Nanobody substitutions against the bacterial ribonuclease VapC

The target, VapC: MTLFVDTTVWYAAADSADRSNARAREILSAGDRLVTTDHVLVECWTLLRARIHRAAAETFWDGLRGGIARIESVGVADLHAAWAIGRAFQHQDFPIVNRTSFAVMERLGVERVASFDNGFAIYRYGPRRARAFRVVR

The starting nanobody, numbered sequentially along its chain: QVQLVESGGGLVQAGGSLRLSCGASGTIIENYSMGWYRQASGKQRELVASILGGLGTNYADSVKGRFTISRDNAKNTVYLQMNSLKPEDTAVYYCKALNQQYEPPLEYWGQGTQVTVSS

Predicted complex (target, then binder):
């Protein structure tokens, strides 16, 4: 089954001191078809460099270069959709990478997401915004 | 043409050790997620250990603390160090290479190497 992986799960897997490290590594090893975005890659790399050090960020990137997941590019159409999401959910504080993740997931028809970020549980899409993602945490 | 070849299997007494090797040709293992699987007679193939690249390693509960997966990119080879072997570790051991960047994913298997642990 296809599983979108957001920054919080990648970060937790890459940081051995993270309280969710073991759970994140379990999720990534469960045999799902893993998908993420180049925005998530950049966000996670940047966060690892800032909170730990450059070597941790580089080790994470090397892991993704090994083909652990499909890295989907965020295109102009996805950016358009992410902007519109921000307008539709003005009462929510969805960061830009969350919104581009939502847009890419909708474009790819991916309903399952691995995330510790509650934003993925809150977001609604589809006709009358009746659909919700299936969050794996 | 991508090819994975396992070696290092054999007969060993319980409590002993073996080191399995998986040599790759036709590709660079650095570009793959690498893992070891095993299949005991009459049973389904199961994951033993995998390398998640820079995200660490993963092990089946039954082998944690006894088995170690490692990779030597310069030799294009993946290893499985198996210590404190038990009769229940008896199986054919397979090497797998997976790259999920592609659609469909690139997936290759070795032919397997037999490990037999006598009591």

All structures and binding outcomes here come from a predictive model, and none is measured.

1. What happens when the nanobody's Ser33 goes to His and Gly53 to Thr? Ser33, in CDR1, shares a backbone hydrogen bond with the target's Gly66, and Gly53, in CDR2, grazes the target's Gly63. By the score, the mutant is far inferior to the starting design, which remains the current lead. The model finds no reliable placement for it. Either larger side chain might crowd this target helix.

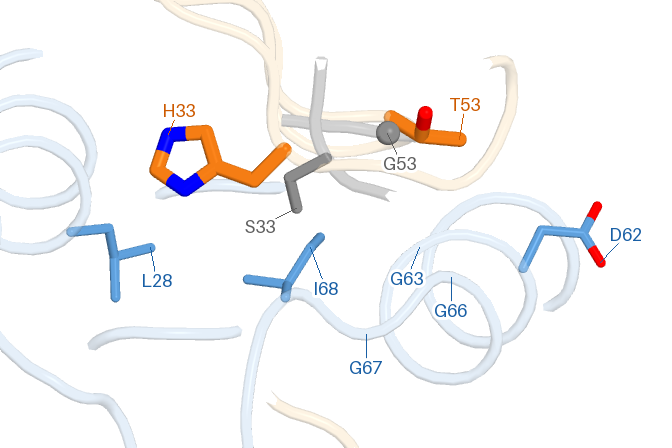
Ser33 to His and Gly53 to Thr near the target's Gly63 and Gly66, with old side chains gray, new ones orange and target residues blue. Dashes in these pictures mark polar contacts in a single prediction; only those that persist from model to model count as bonds in the text.

2. How does Gly54 to His fare? This CDR2 glycine brushes Thr59 and Gly63 on a target helix. The mutant proves far inferior and is dropped. No dependable complex emerges, perhaps because a polar imidazole suits this spot poorly in the present binding arrangement.

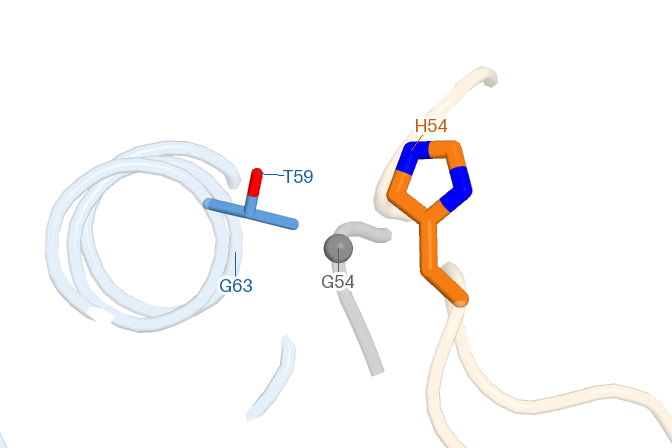
Gly54 to His beside the target's Thr59 and Gly63.

3. What comes of Leu98 to Phe with Tyr102 to Asp, both in CDR3? Leu98 lightly meets the target's Gly66 and Gly67, while the backbone of Tyr102 hydrogen bonds to the target's Arg33. The score puts this mutant far below the current lead, and its docking is uncertain. Aspartate might seem a natural partner for arginine, but the existing bond uses the backbone and needs no charge. Either substitution could be responsible.

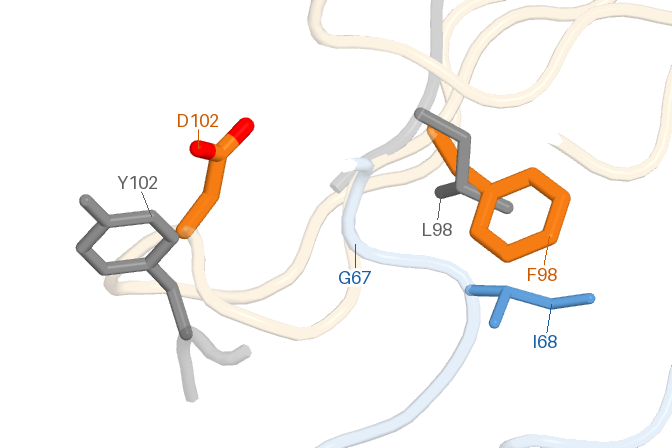
Leu98 to Phe and Tyr102 to Asp, with the target's Gly67 and Ile68.

4. What is the effect of Leu55 to Ser plus Asn99 to Asp? Leu55, in CDR2, rests against the target's helical Trp10, Ala13 and Ala14, and Asn99, in CDR3, skims the target's Gly66 and Gly67. The result is far inferior by the score, so neither is kept. The model cannot settle on a complex. Serine probably leaves the hydrophobic patch uncovered, although the added charge may also matter.

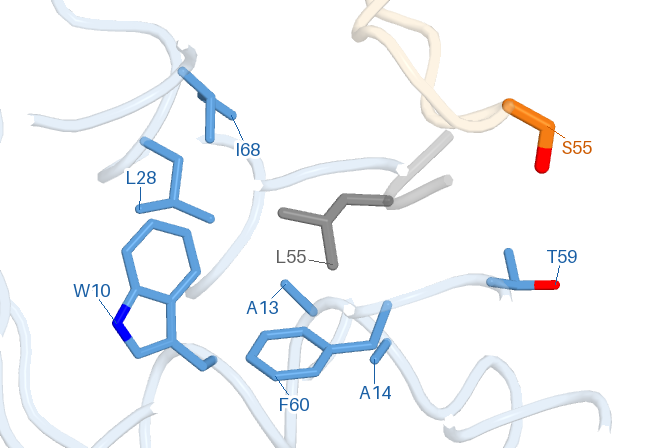
Leu55 to Ser, overlaid on the earlier design's pose, near the target's Trp10, Ala13 and Ala14.

5. What does Glu103 to Pro do? This CDR3 glutamate forms a salt bridge with Arg33 on a target strand. The mutant is inferior, and the current lead stands. Proline only grazes the target's Arg70. The nanobody's Leu55 and Asn99 gain contacts, but its Gln100 and Tyr102 lose their hydrogen bonds to the target's Arg33, and Gln101 loses one to the target's Ile71. In this arrangement, the salt bridge may help hold the whole loop in place.

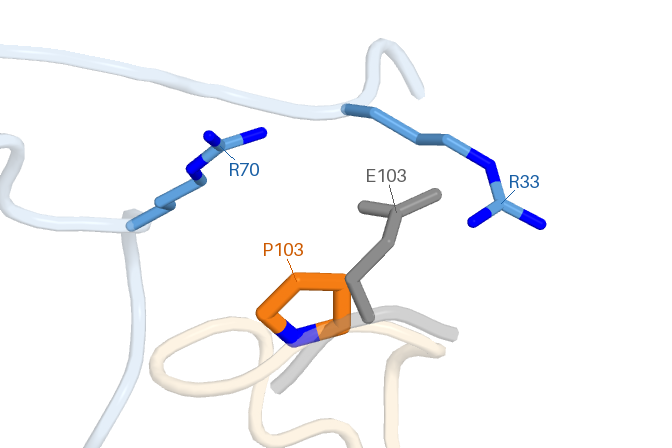
Glu103 to Pro with the target's Arg33 and Arg70.

6. How does the nanobody respond to Ser33 to Phe with Gln101 to Lys? Ser33 has its backbone bond to the target's Gly66, and Gln101, in CDR3, hydrogen bonds to the backbone of the target's Ile71. Superior by the score, this mutant becomes the current lead. The nanobody shifts, laying Phe33 against the target's Gly31, while Lys101 bonds to the backbone of the target's Arg65 and touches its Gly67. The nanobody's Asn31, Ser50 and Leu52 gain contacts with the target's Gly66, Ser29 and Leu28, respectively, though Leu55 leaves the two alanines. The new seating probably underlies the gain, which belongs to the pair.

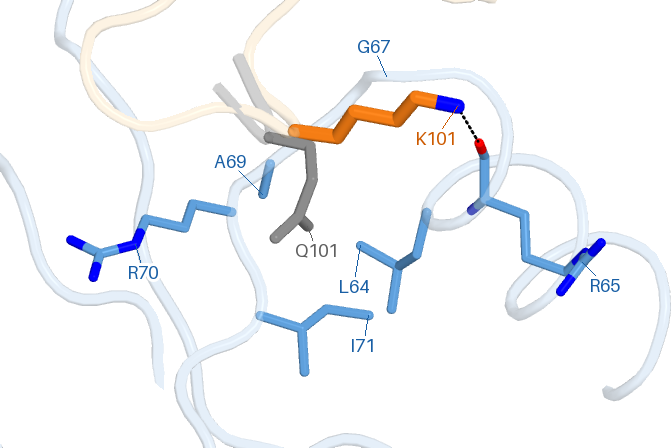
Gln101 to Lys among the target's Arg65, Gly67 and Ile71.

7. What follows from Leu52 to Met and Pro105 to Phe? Leu52, in CDR2, nestles against the target's Leu28, Ser29 and Ile68, and Pro105, in CDR3, leans on the target's Arg33. The mutant scores as far inferior and is set aside. No trustworthy pose is predicted. Methionine may fit less snugly than branched leucine, or CDR3 may need the stiffness of proline.

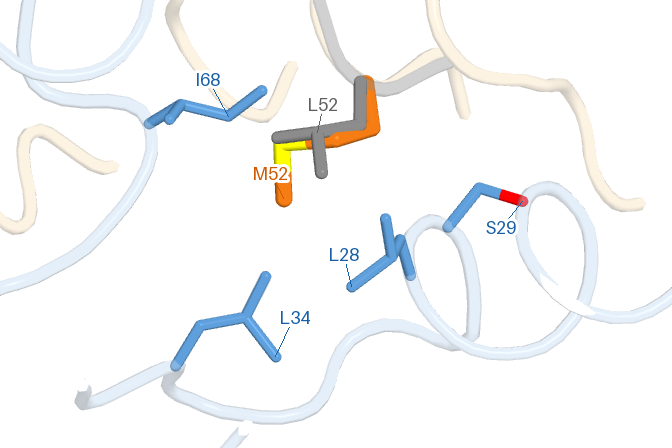
Leu52 to Met near the target's Leu28, Ser29 and Ile68.

8. Where does Asn31 to Phe leave the design? This CDR1 asparagine lies against the target's helical Gly63 and Gly66. The score rates the mutant inferior, so asparagine stays. The ring makes no persistent target contact, and the nanobody's Thr57 and Asn58 lose contacts with the target's Ser29 and Ala30. A compact side chain seems to suit this stretch of helix.

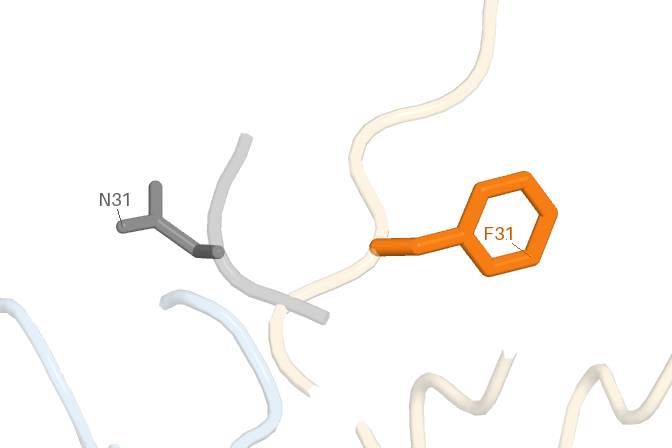
Asn31 to Phe, with the old binder overlaid on the new pose and no target residue near enough to draw.

9. What about Gly56 to Arg? This CDR2 glycine sits at the edge of contact with the target's helical Arg25 and Ser29. The mutant is far inferior to the current lead and is discarded. Its position on the target is unresolved. A long, positive side chain could crowd the helix, repel the target's Arg25 or strain a turn that relies on glycine.

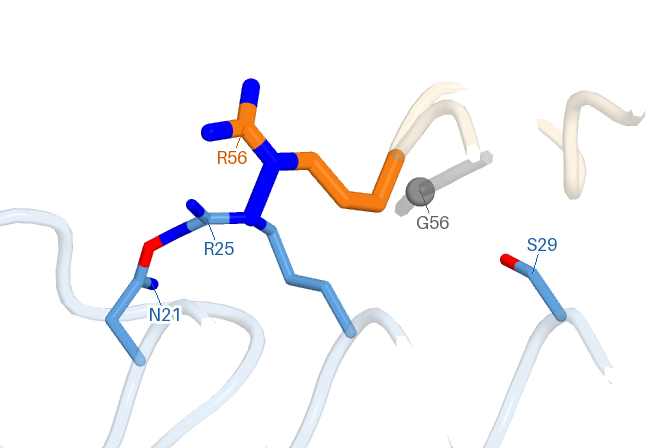
Gly56 to Arg beside the target's Asn21, Arg25 and Ser29.

10. How do Lys101 to Ser and Glu103 to Tyr perform together? Lys101 bonds to the backbone of the target's Arg65 and touches its Gly67, and Glu103 now lies against the target's Arg70 in a salt bridge. By the score the pair is far inferior, and the current lead holds. Ser101 bonds to the backbone of the target's Gly67 instead, and Tyr103 keeps contact with Arg70 without the charge pairing. Serine's shorter reach, tyrosine's bulk or the lost bridge could each contribute.

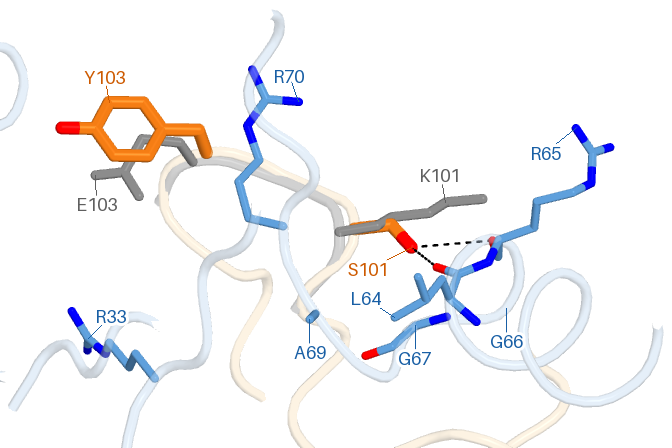
Lys101 to Ser and Glu103 to Tyr near the target's Arg65, Gly67 and Arg70.

11. What results from Phe33 to Asn? The nanobody's ring covers Gly31 in a target loop. This mutant comes out far inferior, so phenylalanine is retained. With no credible complex predicted, this single substitution suggests that the current lead depends on the ring. Glycine leaves backbone exposed, which a broad aromatic face can cover better than a small amide.

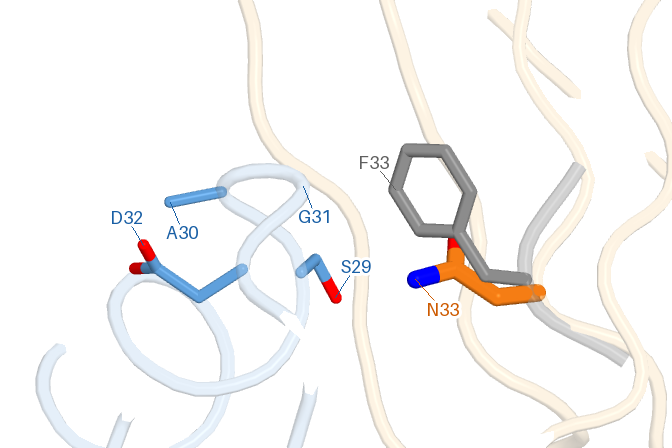
Phe33 to Asn by the target's Ala30, Gly31 and Asp32.

12. How does Leu52 to Phe combine with Leu55 to Thr? Leu52 contacts the target's Leu28, Ser29 and Ile68, while Leu55 touches the target's Trp10 and Ile68 and bonds through its backbone to the target's Arg25. The score finds the mutant far inferior, and both leucines stay. The model gives no firm placement. Phenylalanine may be the wrong shape for this hydrophobic patch, or threonine too short and polar.

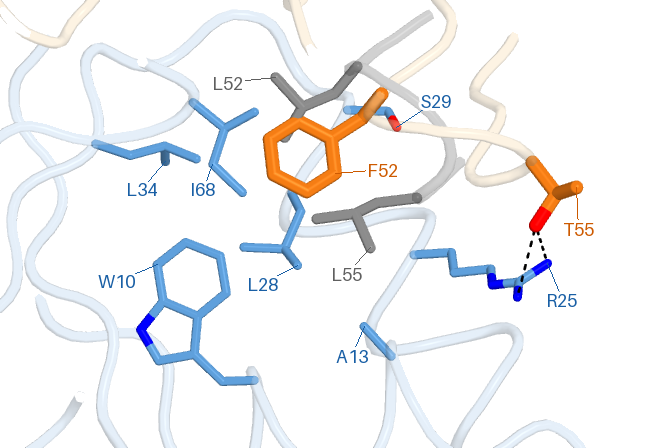
Leu52 to Phe and Leu55 to Thr near the target's Trp10, Leu28 and Ile68.

13. What do Gly56 to Ile and Thr57 to Lys bring? In CDR2, Gly56 grazes the target's Arg25 and Ser29, and the backbone of Thr57 hydrogen bonds to that serine. The mutant is far inferior by the score and is not kept. Its docking is unreliable. As with arginine, a bulky residue at the nanobody's position 56 may disrupt the turn, though the lysine could share the blame.

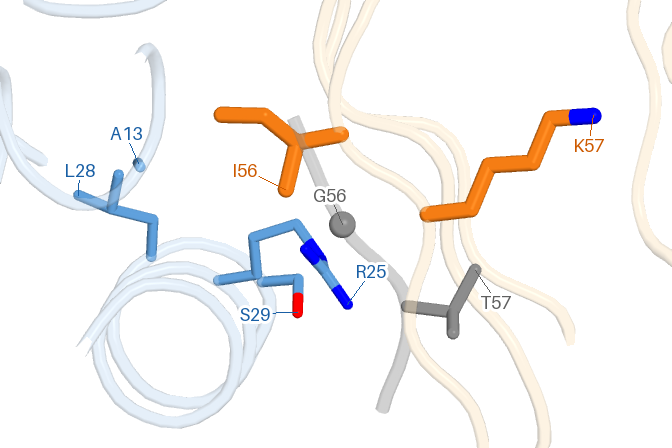
Gly56 to Ile and Thr57 to Lys beside the target's Arg25, Leu28 and Ser29.

14. What does Glu103 to Pro do in the current lead? Here the glutamate pairs with the target's Arg70, where originally it paired with Arg33. The mutant is superior by the score and takes over as the current lead. Proline has no lasting target contact, and Lys101 lets go of the target's Gly67. However, the nanobody's Asn58 and Asn99 gain hydrogen bonds to the target's Ser29 and Gly66, and its framework Lys64 forms a salt bridge with the target's Glu26. Proline may stiffen CDR3 in a shape that suits the shifted pose but not the original one.

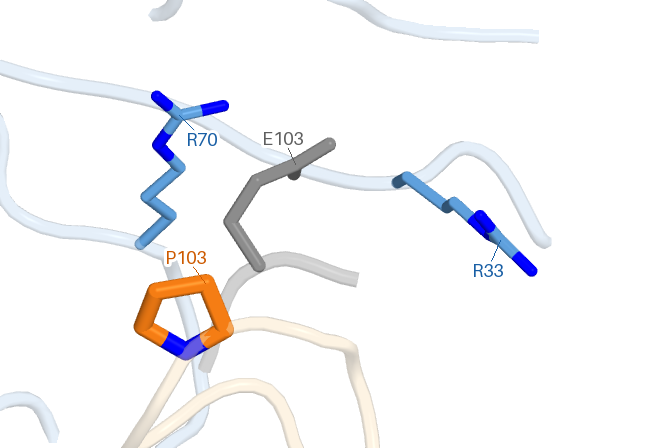
Glu103 to Pro alongside the target's Arg33 and Arg70.

15. What happens with Gly54 to Tyr and Gln100 to Asn? The backbone of Gly54 bonds to the target's Arg25. Gln100, in CDR3, touches the target's Arg33 and Ala69 and bonds to the backbone of its Leu34 and Gly67. The score shows a superior mutant, and both substitutions are kept. Tyr54 retains its bond and reaches the target's Thr59, Phe60 and Ile68. Asn100 keeps the glutamine's contacts, adding a side-on contact with the target's Leu34 and bonds to the backbone of its Ile68 and Arg70. The nanobody's Leu55 and Gly56 also gain contacts, while Asn58 loses some. Hydrophobic burial and a closer-fitting amide may both help. The earlier histidine at position 54 differed in chemistry and in its starting pose, so bulk alone is unlikely to explain its result.

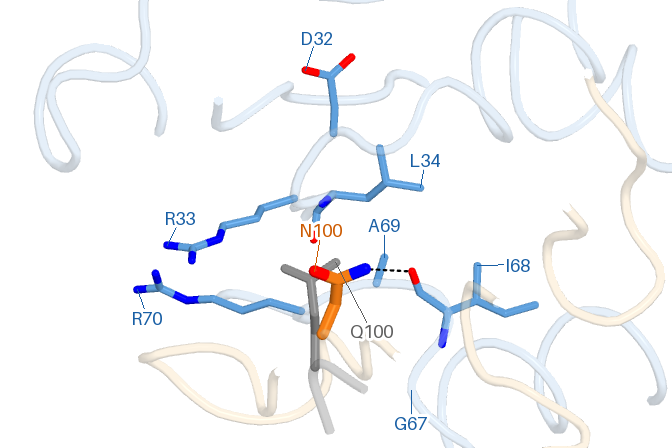
Gln100 to Asn among the target's Arg33, Leu34 and Gly67 through Arg70.

The best design overall carries Ser33 to Phe, Gly54 to Tyr, Gln100 to Asn, Gln101 to Lys and Glu103 to Pro. It is far superior to the start by the score, with a confidently predicted interface.

Its sequence: QVQLVESGGGLVQAGGSLRLSCGASGTIIENYFMGWYRQASGKQRELVASILGYLGTNYADSVKGRFTISRDNAKNTVYLQMNSLKPEDTAVYYCKALNNKYPPPLEYWGQGTQVTVSS

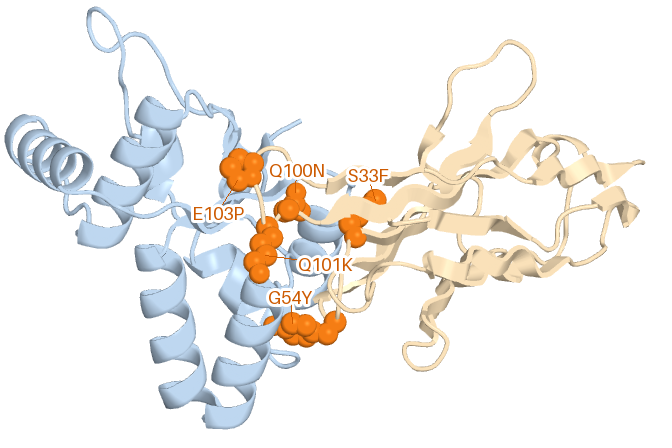
The final complex, with the target pale blue, the nanobody pale orange and side chains that differ from the start as orange spheres.

The predictions favor a binder that covers the target's Trp10, Ala13, Leu28, Phe60 and Ile68 with hydrophobic CDR2 side chains: leucines at 52 and 55 and tyrosine at 54. They also favor an aromatic ring at binder position 33 over the target's Gly31, a compact residue at 31 and glycine at 56. In CDR3, Asn99 and Asn100 supply small amides that bond to exposed target backbone around Leu34 and Gly66 through Arg70. The binder's Leu98, Pro105 and Glu107 meet the target's Arg33, the last through a salt bridge, and Pro103, favored only after the pose shifts, ends up against the target's Arg70. The clearest things to avoid are arginine at binder position 56, asparagine at 33, phenylalanine at 31 and, at least in the original pose, histidine at 54. Replacing Leu52 or Leu55, or shortening Lys101, also looks unfavorable, though that evidence comes only from paired substitutions.